The target is an acyl carrier protein, a small protein of the kind that carries growing acyl chains during fatty acid synthesis. The site is an acidic surface formed by helices and a connecting loop, with hydrophobic side chains scattered among its glutamates.

Target sequence: MNNILESDVGKRVVAVISKKFNIKEEINGSANFINDFGADSIDVVELIMELEEEFGIEIPAEESEKILTADLAILYIQAHI

The starting binder is an antibody Fv: VH: DVQLQESGPSLVKPSQTLSLTCSVTGDVSRLRLFSWIRKFPGNRLEYMGYVNINGGHYYNPSLKSRISITRDTSKNQYYLDLNSVTTEDTATYYCANLHRGYWGQGTLVTVSA VL: DIVLTQSPATLSVTPGNSVSLSCRASQSIGHGVHWYQQKSHESPRLLIKYAFRLESGIPSRFRGRGRGTRFRLSINSVETEDFGMYFCQQRGTVPRTFGGGTKLEIK

Computed backbone of the complex, before any changes:
């Protein structure tokens, strides 16, 4: 059973998310940024900006609106790095 | 502070390859993606593409068969090659890190017989 | 490609008055608009990211708003240094595209 959170991309994504939301415990990859971490739409925009900078990629707004979990962020980044 | 500077020929003949260099100086530790943008006469801006420090790239489909964006991270230099130019490629060419909003000063390239 | 339509093409204003510049996208791009200022013989200067985020060092008289397809850049109490070209840029889809610009000039 593959855990994408343990990949190089996954670990870096988790680190960015944990820092943004001040999360000290392990992150469930399917946890929703809005529903489970209390993010508003501005928080999500800021998170996407930090991910773009961390990985040197551009995430179009159309795609970033769909990226509401760590799993989704990791899959997108892996496909576009 | 960070500075980007474009260099290369100011005049290129049709059918030749336009080759430009972006030299980046200053604190580059967080700069991971570099883009090329051009401004045509009449103020129309066109995004050409990017390269990241790992060698990943994106090219605007309007240019895809003619464009190459490459890098030499040991020199902090990023390169634009545009093949088979025509007079319609006359423009001011900019390199940029769009995440941080850093732009070079731009270099005018004229394509003329 | 997403087309950005900026209006008006030229906007004449007396310093001290306020203005609002329009950028309309051909399809929804969420908050995916950036605003740039470009003065003669200078490179573009990023003012606002993601429709509303004022960049560091940009005066608070600049304000962005909008989402979806309609975006505005406001300048309260225009100063002489504000005259120049203003472009919106979308990043809702690839490739990034730019509006045709609004020239802000002294009345």
């Amino acid at each position: 059973m593959n855990n994408i959170l343990e990949s190089d991309v996954g670990k870096r994504v988790v680190a960015v998310i944990s820092k943004k939301f001040n999360i000290k415990e392990e992150i469930n990859g399917s946890a929703n940024f809005i529903n489970d971490f209390g993010a508003d739409s501005i928080d999500v925009v800021e998170l996407i900006m930090e991910l773009e900078e961390e990985f040197g990629i551009e995430i179009p707004a159309e795609e970033s609106e769909k990226i509401l979990t760590a799993d989704l962020a990791i899959l997108y980044i892996q496909a576009h790095i | 502070d960070v500075q980007l500077q474009e260099s290369g020929p100011s005049l290129v003949k049709p059918s030749q390859t336009l080759s430009l260099t972006c030299s980046v100086t200053g604190d580059v530790s967080r700069l991971r993606l570099f883009s090329w943008i051009r401004k045509f006469p009449g103020n129309r801006l066109e995004y050409m593409g990017y390269v990241n420090i790992n060698g990943g790239h994106y090219y605007n489909p309007s240019l895809k068969s003619r464009i190459s964006i490459t890098r030499d991270t040991s020199k902090n230099q990023y390169y634009l090659d545009l093949n088979s130019v025509t007079t319609e490629d006359t423009a001011t060419y900019y390199c940029a890190n769009l995440h941080r909003g850093y732009w070079g000063q731009g270099t005018l390239v004229t394509v003329s017989a | 490609d997403i087309v950005l339509t900026q209006s008006p093409a030229t906007l004449s204003v007396t310093p001290g008055n306020s203005v609002s510049l329009s950028c309309r996208a051909s399809q929804s791009i969420g908050h995916g608009v950036h605003w740039y200022q470009q003065k003669s013989h200078e490179s573009p200067r990023l003012l606002i990211k993601y429709a509303f985020r004022l960049e560091s060092g940009i005066p608070s008289r600049f304000r962005g708003r909008g989402r979806g397809t309609r975006f505005r850049l406001s300048i309260n109490s225009v100063e002489t240094e504000d005259f120049g070209m203003y472009f919106c840029q979308q990043r809702g889809t690839v490739p990034r595209t730019f509006g045709g610009g609004t020239k802000l000039e002294i009345k």

The structures and binding effects described here come from a structure prediction model, so they are plausible estimates at best, and none has been measured. Numbering runs sequentially along each chain rather than following an antibody scheme. H: and L: mark the binder's heavy and light chains, and residues without a prefix belong to the target.

At the outset, the heavy chain lies against Glu53, Glu54 and the loop from Gly56 to Glu58. CDR-L2 covers the helix bearing Ile42, Val45, Glu46 and Met49, while CDR-L3 reaches Glu52 and the stretch from Glu58 to Glu62. Each variant is compared with the parent sequence, meaning the best design up to that point.

What does L:G92Y/L:V94P do in CDR-L3? The predicted effect is positive. L:Gly92 offers only backbone hydrogen bonds, to Ala61 and Glu62. The tyrosine keeps the one to Glu62, packs against Ala61, Glu62 and Glu65, and hydrogen-bonds to Glu65. L:Pro94 rests on Pro60, which the valine only grazes, and L:Thr93 gains a hydrogen bond to Glu62. Fuller packing and a stiffer loop may both contribute, though their shares cannot be separated. Both substitutions enter the parent sequence.

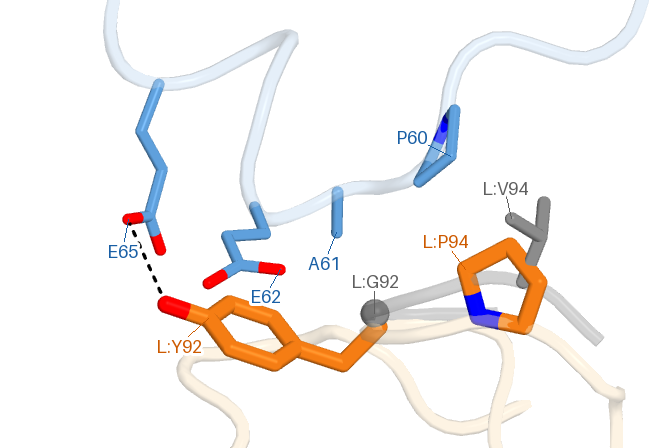
L:G92Y/L:V94P beside Pro60, Ala61, Glu62 and Glu65, with old side chains in gray, new ones in orange and target residues in blue. Each close-up shows one of several predicted models, with close polar atoms joined by dashes; the discussion ignores those that don't recur across predictions.

How does H:S35D/L:F52I fare? It ranks far worse and is discarded. In CDR-H1, H:Ser35 lies just within reach of Glu58, whereas the aspartate has no lasting target contact. In CDR-L2, isoleucine packs on Ile42 as the phenylalanine does. H:Arg32 also loses its hydrogen bond to the Glu54 backbone. A new negative charge near Glu58 is a plausible cause, but the smaller side chain on Ile42 could matter too.

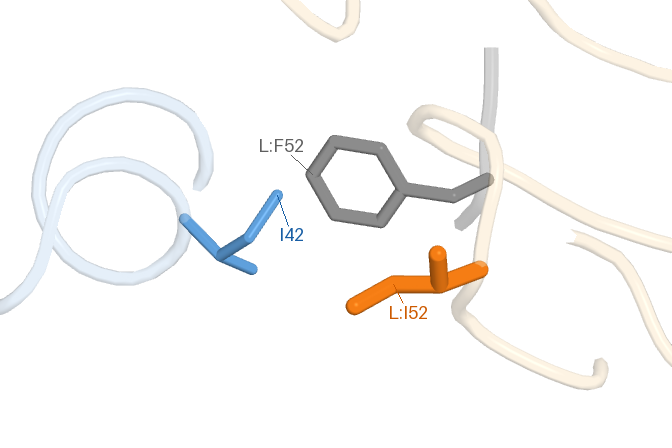
L:F52I next to Ile42.

What follows from H:H99L/L:F52S? The pair is predicted to be harmful, and the parent stays. In CDR-H3, H:His99 packs against Glu52 and Glu53 and hydrogen-bonds to the Ile57 backbone. Leucine preserves the packing, but its side chain cannot form that bond. L:Ser52 no longer holds Ile42, although L:Arg53 now touches it, and H:Arg100 loses its salt bridge to Glu53. Either the polar or the hydrophobic losses could be responsible.

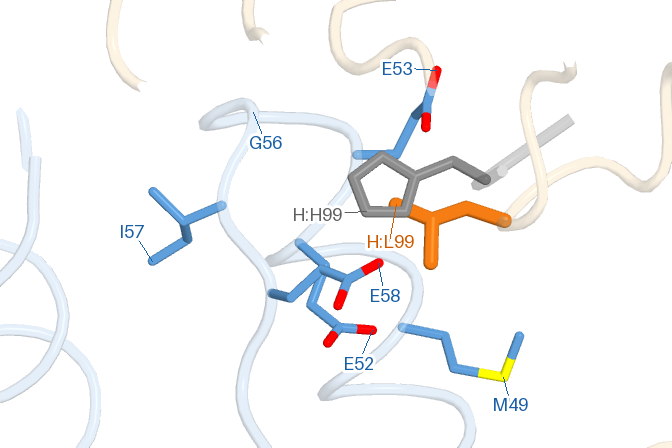
H:H99L among Met49, Glu52, Glu53 and the Gly56 to Glu58 loop.

What happens with L:P94Y alone? It is predicted to be neutral, so proline is retained. Tyrosine also packs on Pro60 and adds a hydrogen bond to Glu58. Elsewhere, H:Arg32 moves away from Arg12 and toward Gly56 and Ile81, giving up its packing and backbone hydrogen bond at Glu54. The gains and losses may cancel, and either ring seems an adequate partner for Pro60.

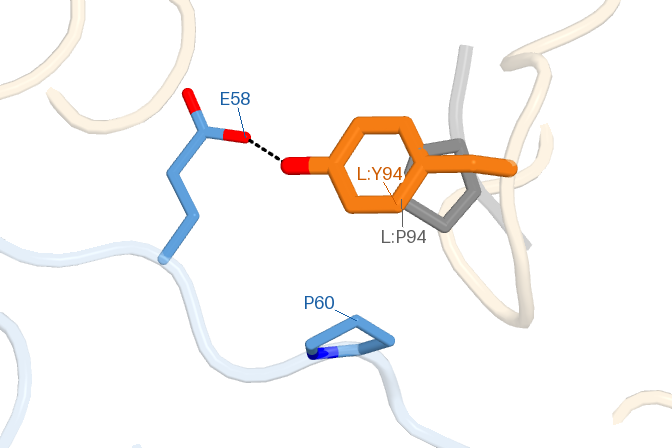
L:P94Y with Glu58 and Pro60.

How does H:R30T/L:R96G compare with the parent? It is computed to be unfavorable and is set aside. H:Arg30 in CDR-H1 only brushes Glu53, and threonine makes no stable contact. Glycine in CDR-L3 removes the salt bridge from L:Arg96 to Glu58, and nearby L:Arg91 loses both its salt bridge to Glu52 and its hydrogen bond to the Ile59 backbone. New packing on Phe55 and Glu46 apparently does not compensate. The light-chain losses look the likelier cause, although both substitutions remove positive charge facing an acidic surface.

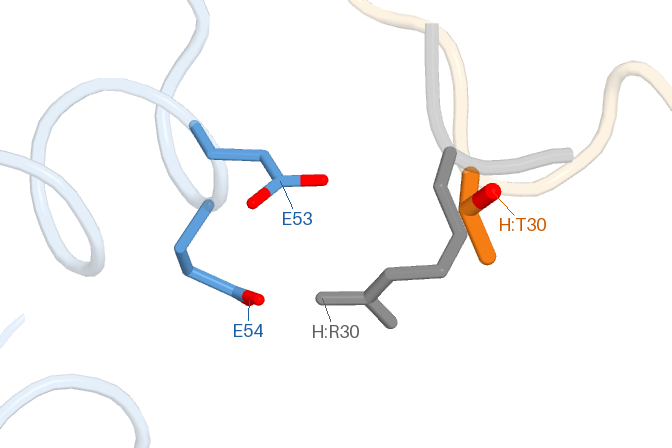
H:R30T near Glu53 and Glu54.

What is the effect of L:F52Y/L:Y92Q? The predicted effect is negative, and neither substitution is kept. L:Tyr52 still packs on Ile42. L:Gln92, however, contacts only Ala61, through packing and a backbone hydrogen bond, where the tyrosine also spans Glu62 and Glu65. H:His99 slips off Glu52 as well. The reduced coverage in CDR-L3 may explain the result, but a cost from the added hydroxyl near Ile42 cannot be excluded.

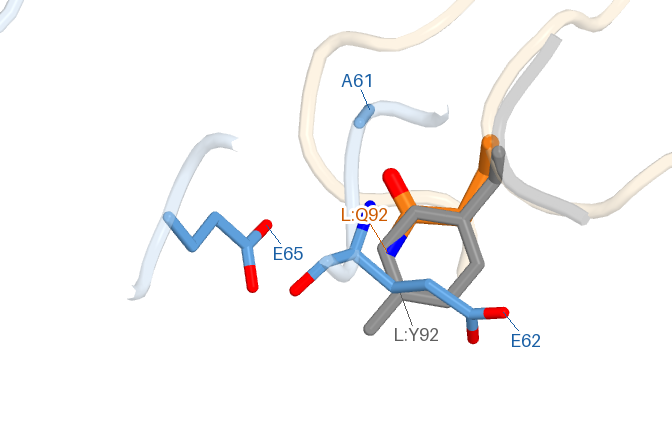
L:Y92Q beside Ala61, Glu62 and Glu65.

What comes of L:R53K/L:Y92R? This variant is predicted to be strongly deleterious and is dropped. In CDR-L2, lysine retains the arginine's packing and salt bridge with Glu46. L:Arg92 packs on Ala61 and Glu62 and forms salt bridges to Glu62 and Glu65, in place of the tyrosine's hydrogen bonds. These contacts do not explain so large a decline. Exposed salt bridges may be a poor exchange for a rigid aromatic ring, since charged groups must shed water to pair.

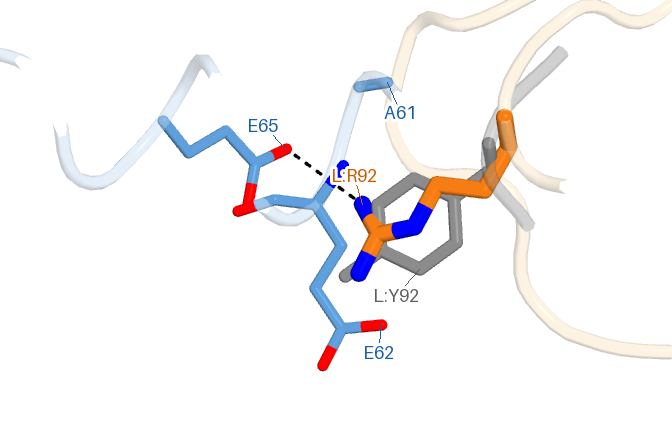
L:Y92R with Ala61, Glu62 and Glu65.

What does H:H99L do by itself? It ranks worse, so histidine remains. Leucine packs on Glu52 and Gly56 and makes a backbone hydrogen bond with Glu58, but the histidine's contacts with Glu53 and the Ile57 backbone are gone. H:Arg32 shifts from Glu54 toward Gly56, while H:Asn54 and L:Tyr50 gain hydrogen bonds to the Ile81 backbone and Glu52, respectively. In this setting, a polar ring seems to suit the surrounding carboxylates and exposed backbone better than a hydrocarbon side chain.

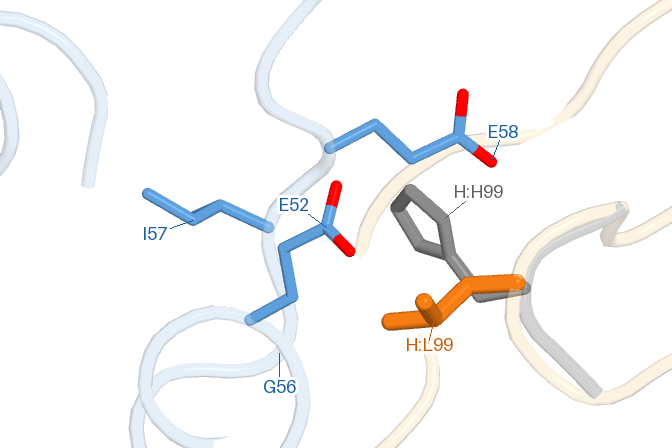
H:H99L near Glu52, Gly56, Ile57 and Glu58, with the old binder laid onto the new pose.

How does H:N54Y/L:T93R turn out? It is computed to be favorable, and both substitutions pass into the parent sequence. In CDR-L3, L:Arg93 replaces the threonine's hydrogen bond to Glu62 with a salt bridge. In CDR-H2, a faint contact between H:Asn54 and Ile81 gives way to equally faint ones from the tyrosine to Arg12 and Phe55. H:Arg32 no longer sits close to the like charge of Arg12, and H:His99 gains packing on Gly56, although L:Tyr92 lets go of Glu65. Better charge matching is a reasonable explanation, but neither substitution is tested alone.

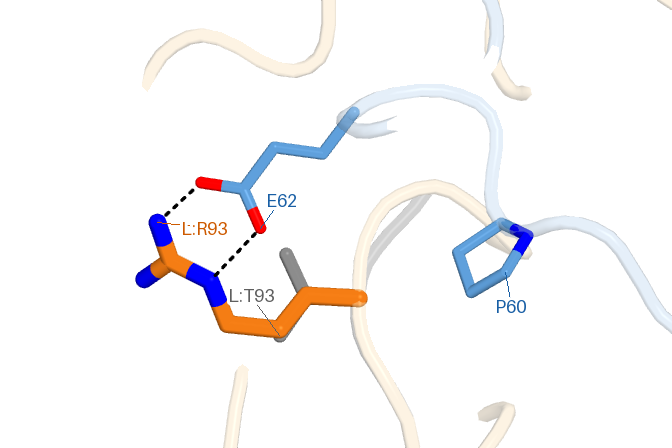
L:T93R beside Pro60 and Glu62.

What does H:R100G/L:Y50L bring about? It is predicted to be deleterious, leaving the parent unchanged. Glycine in CDR-H3 abolishes the packing and salt bridge of H:Arg100 with Glu53, and its neighbor H:His99 loses contact with Gly56 and the Ile57 backbone. In CDR-L2, leucine still covers Val45 and Met49 as the tyrosine does. H:Arg32 returns close to Arg12, while H:Tyr47 gains a hydrogen bond to Glu58 and L:His31 packs on Ile42. A loosened CDR-H3 is the more visible suspect, though the loss of the aromatic ring may contribute.

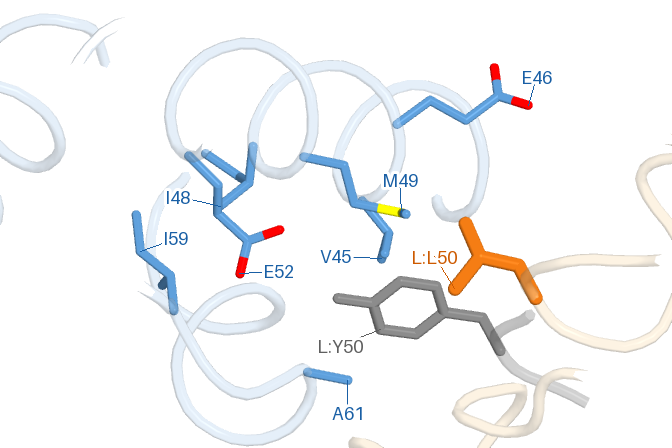
L:Y50L facing Val45, Met49 and neighboring target residues, including Glu46 and Glu52.

How does H:H99L behave in the present parent? The predicted effect is again negative, and it is not adopted. Histidine touches Glu52, Glu53 and Gly56 and hydrogen-bonds to the Ile57 backbone, whereas leucine keeps only the packing on Glu52. H:Arg32 also drifts back toward Arg12. Here too, leucine appears to engage this polar part of the site less fully.

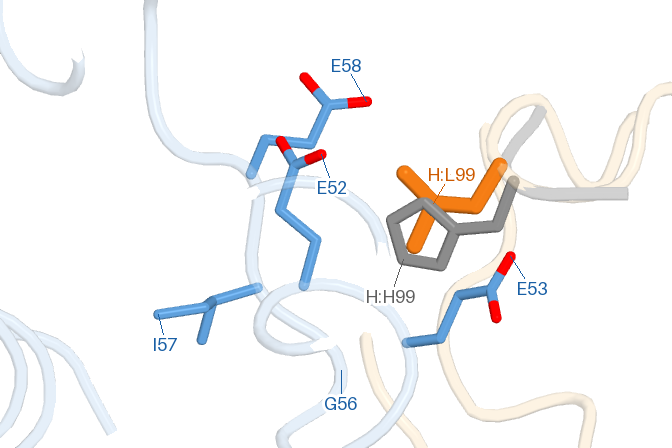
H:H99L among Glu52, Glu53, Gly56, Ile57 and Glu58.

What is the result of L:R53M? The substitution is predicted to be beneficial and joins the parent sequence. L:Arg53 packs against Glu46 and Met49 and forms a salt bridge with Glu46, while methionine gives these up and settles on Val45. With Ile42 and Met49, that valine forms a hydrophobic strip along the helix. A flexible, uncharged side chain probably suits the strip better than a charged one, even at the price of an ion pair.

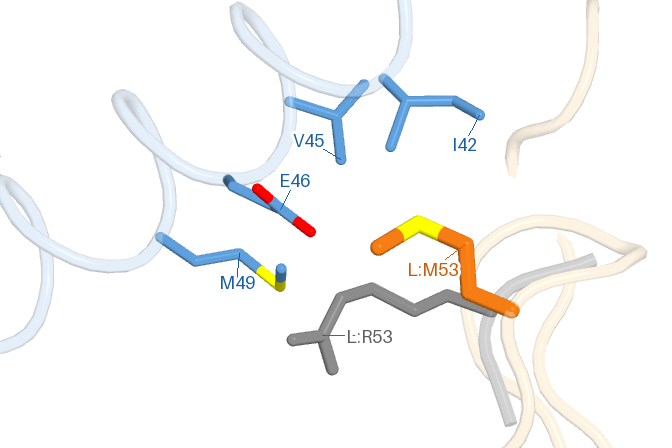
L:R53M against Ile42, Val45, Glu46 and Met49.

Where does H:R32K/L:P95L leave the design? It ranks about level with the parent, which is retained. In CDR-H1, lysine keeps the arginine's hydrogen bond to the Glu54 backbone, but it packs on that residue without the salt bridge and lies near Arg12. In CDR-L3, neither L:Pro95 nor the leucine has a lasting target contact. H:His99 and L:Arg91 gain polar contacts with Glu58, and L:Met53 reaches Met49, which may offset the poorer charge pairing.

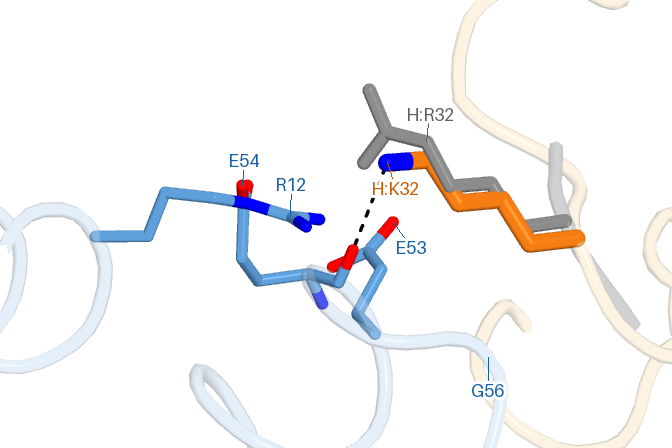
H:R32K near Arg12, Glu53, Glu54 and Gly56.

What happens with H:L33T/L:R96V? It is computed to be highly unfavorable and is rejected. In CDR-H1, threonine trades the leucine's packing on Gly56 and Ile57 for a hydrogen bond to the Gly56 backbone. L:Val96 cannot replace the salt bridge to Glu58, L:Arg91 loses its bridge to Glu52, and H:Arg32 approaches Arg12. Both salt bridges also vanish in the variant containing L:R96G, which suggests that L:Arg96 helps position L:Arg91. The lost leucine packing may add to the cost.

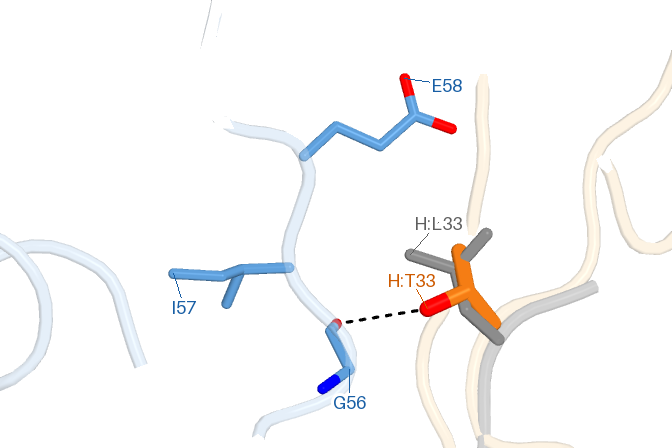
H:L33T beside Gly56, Ile57 and Glu58.

How does H:R100Y/L:F52V rank? It ranks worse, and the parent stands. H:Tyr100 still packs on Glu53 but offers a neutral hydrogen bond in place of the salt bridge. L:Val52 scarcely reaches Ile42, which the phenylalanine packs against. Each substitution appears to weaken an existing contact, so either could account for the result.

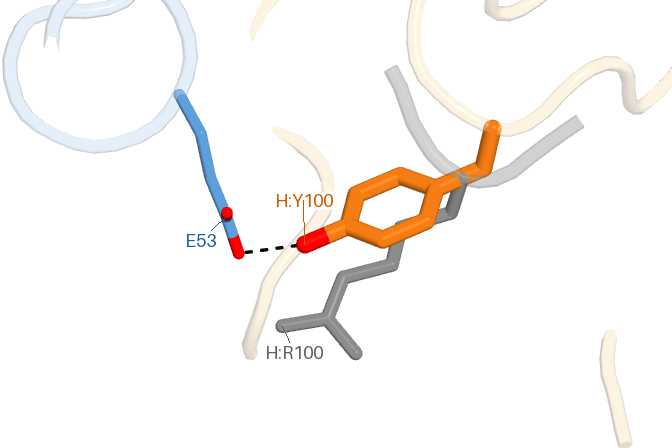
H:R100Y next to Glu53.

What does H:H99L/L:G32A do? The pair is predicted to be harmless but brings no gain, so it is not carried forward. Leucine keeps the packing on Glu52 and Glu53 and loses the hydrogen bond to the Ile57 backbone. In CDR-L1, alanine only skims Ala61, as the glycine does. The contacts do not show why H:H99L is tolerated here. The alanine may compensate, or the histidine's advantage may depend on the rest of the sequence.

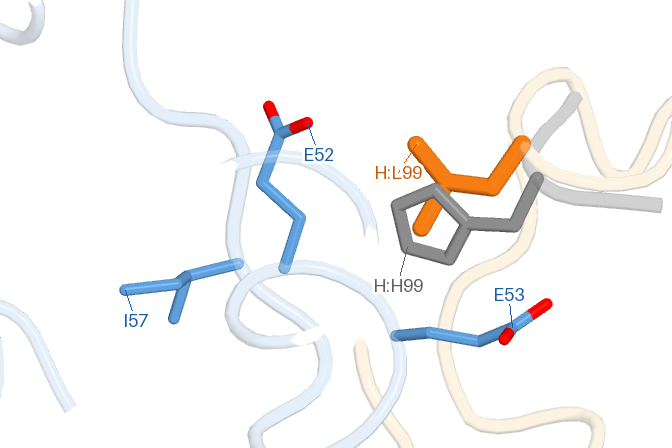
H:H99L with Glu52, Glu53 and Ile57.

The best design overall carries H:N54Y/L:R53M/L:G92Y/L:T93R/L:V94P. It ranks far better than the starting antibody, and its interface is predicted with confidence.

Final sequence: VH: DVQLQESGPSLVKPSQTLSLTCSVTGDVSRLRLFSWIRKFPGNRLEYMGYVNIYGGHYYNPSLKSRISITRDTSKNQYYLDLNSVTTEDTATYYCANLHRGYWGQGTLVTVSA VL: DIVLTQSPATLSVTPGNSVSLSCRASQSIGHGVHWYQQKSHESPRLLIKYAFMLESGIPSRFRGRGRGTRFRLSINSVETEDFGMYFCQQRYRPPRTFGGGTKLEIK

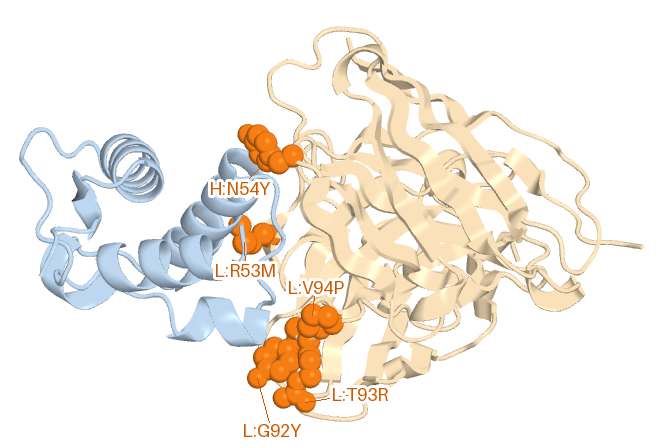
The whole final complex, with the target in pale blue, the binder in pale orange and the side chains that differ from the start as orange spheres.

For this target, the predictions favor positive charge placed against particular glutamates: L:Arg96 at Glu58, L:Arg91 at Glu52, H:Arg100 at Glu53 and L:Arg93 at Glu62. At Glu54, either arginine or lysine appears acceptable at H:32. Along the Gly56 to Glu58 loop, the preferred design uses H:Leu33 and H:Tyr50 for packing, with H:Asn52 and H:His99 hydrogen-bonding to the target backbone. Histidine is the safer choice at H:99, although leucine is tolerated in one combination.

Elsewhere, the predictions favor uncharged packing. L:Phe52, L:Tyr50 and L:Met53 cover the strip of Ile42, Val45 and Met49, L:Tyr92 lies over Ala61 and Glu62, and proline or tyrosine at L:94 rests on Pro60. They discourage an acidic residue near Glu58, removal of the arginines at L:96 and H:100, and smaller side chains at H:33 and L:52, though all of this evidence comes from paired substitutions. They also caution against giving every glutamate a positive partner: methionine outranks the salt-bridging arginine at L:53, and the variant with arginine at L:92 ranks far below its parent despite its new ion pairs.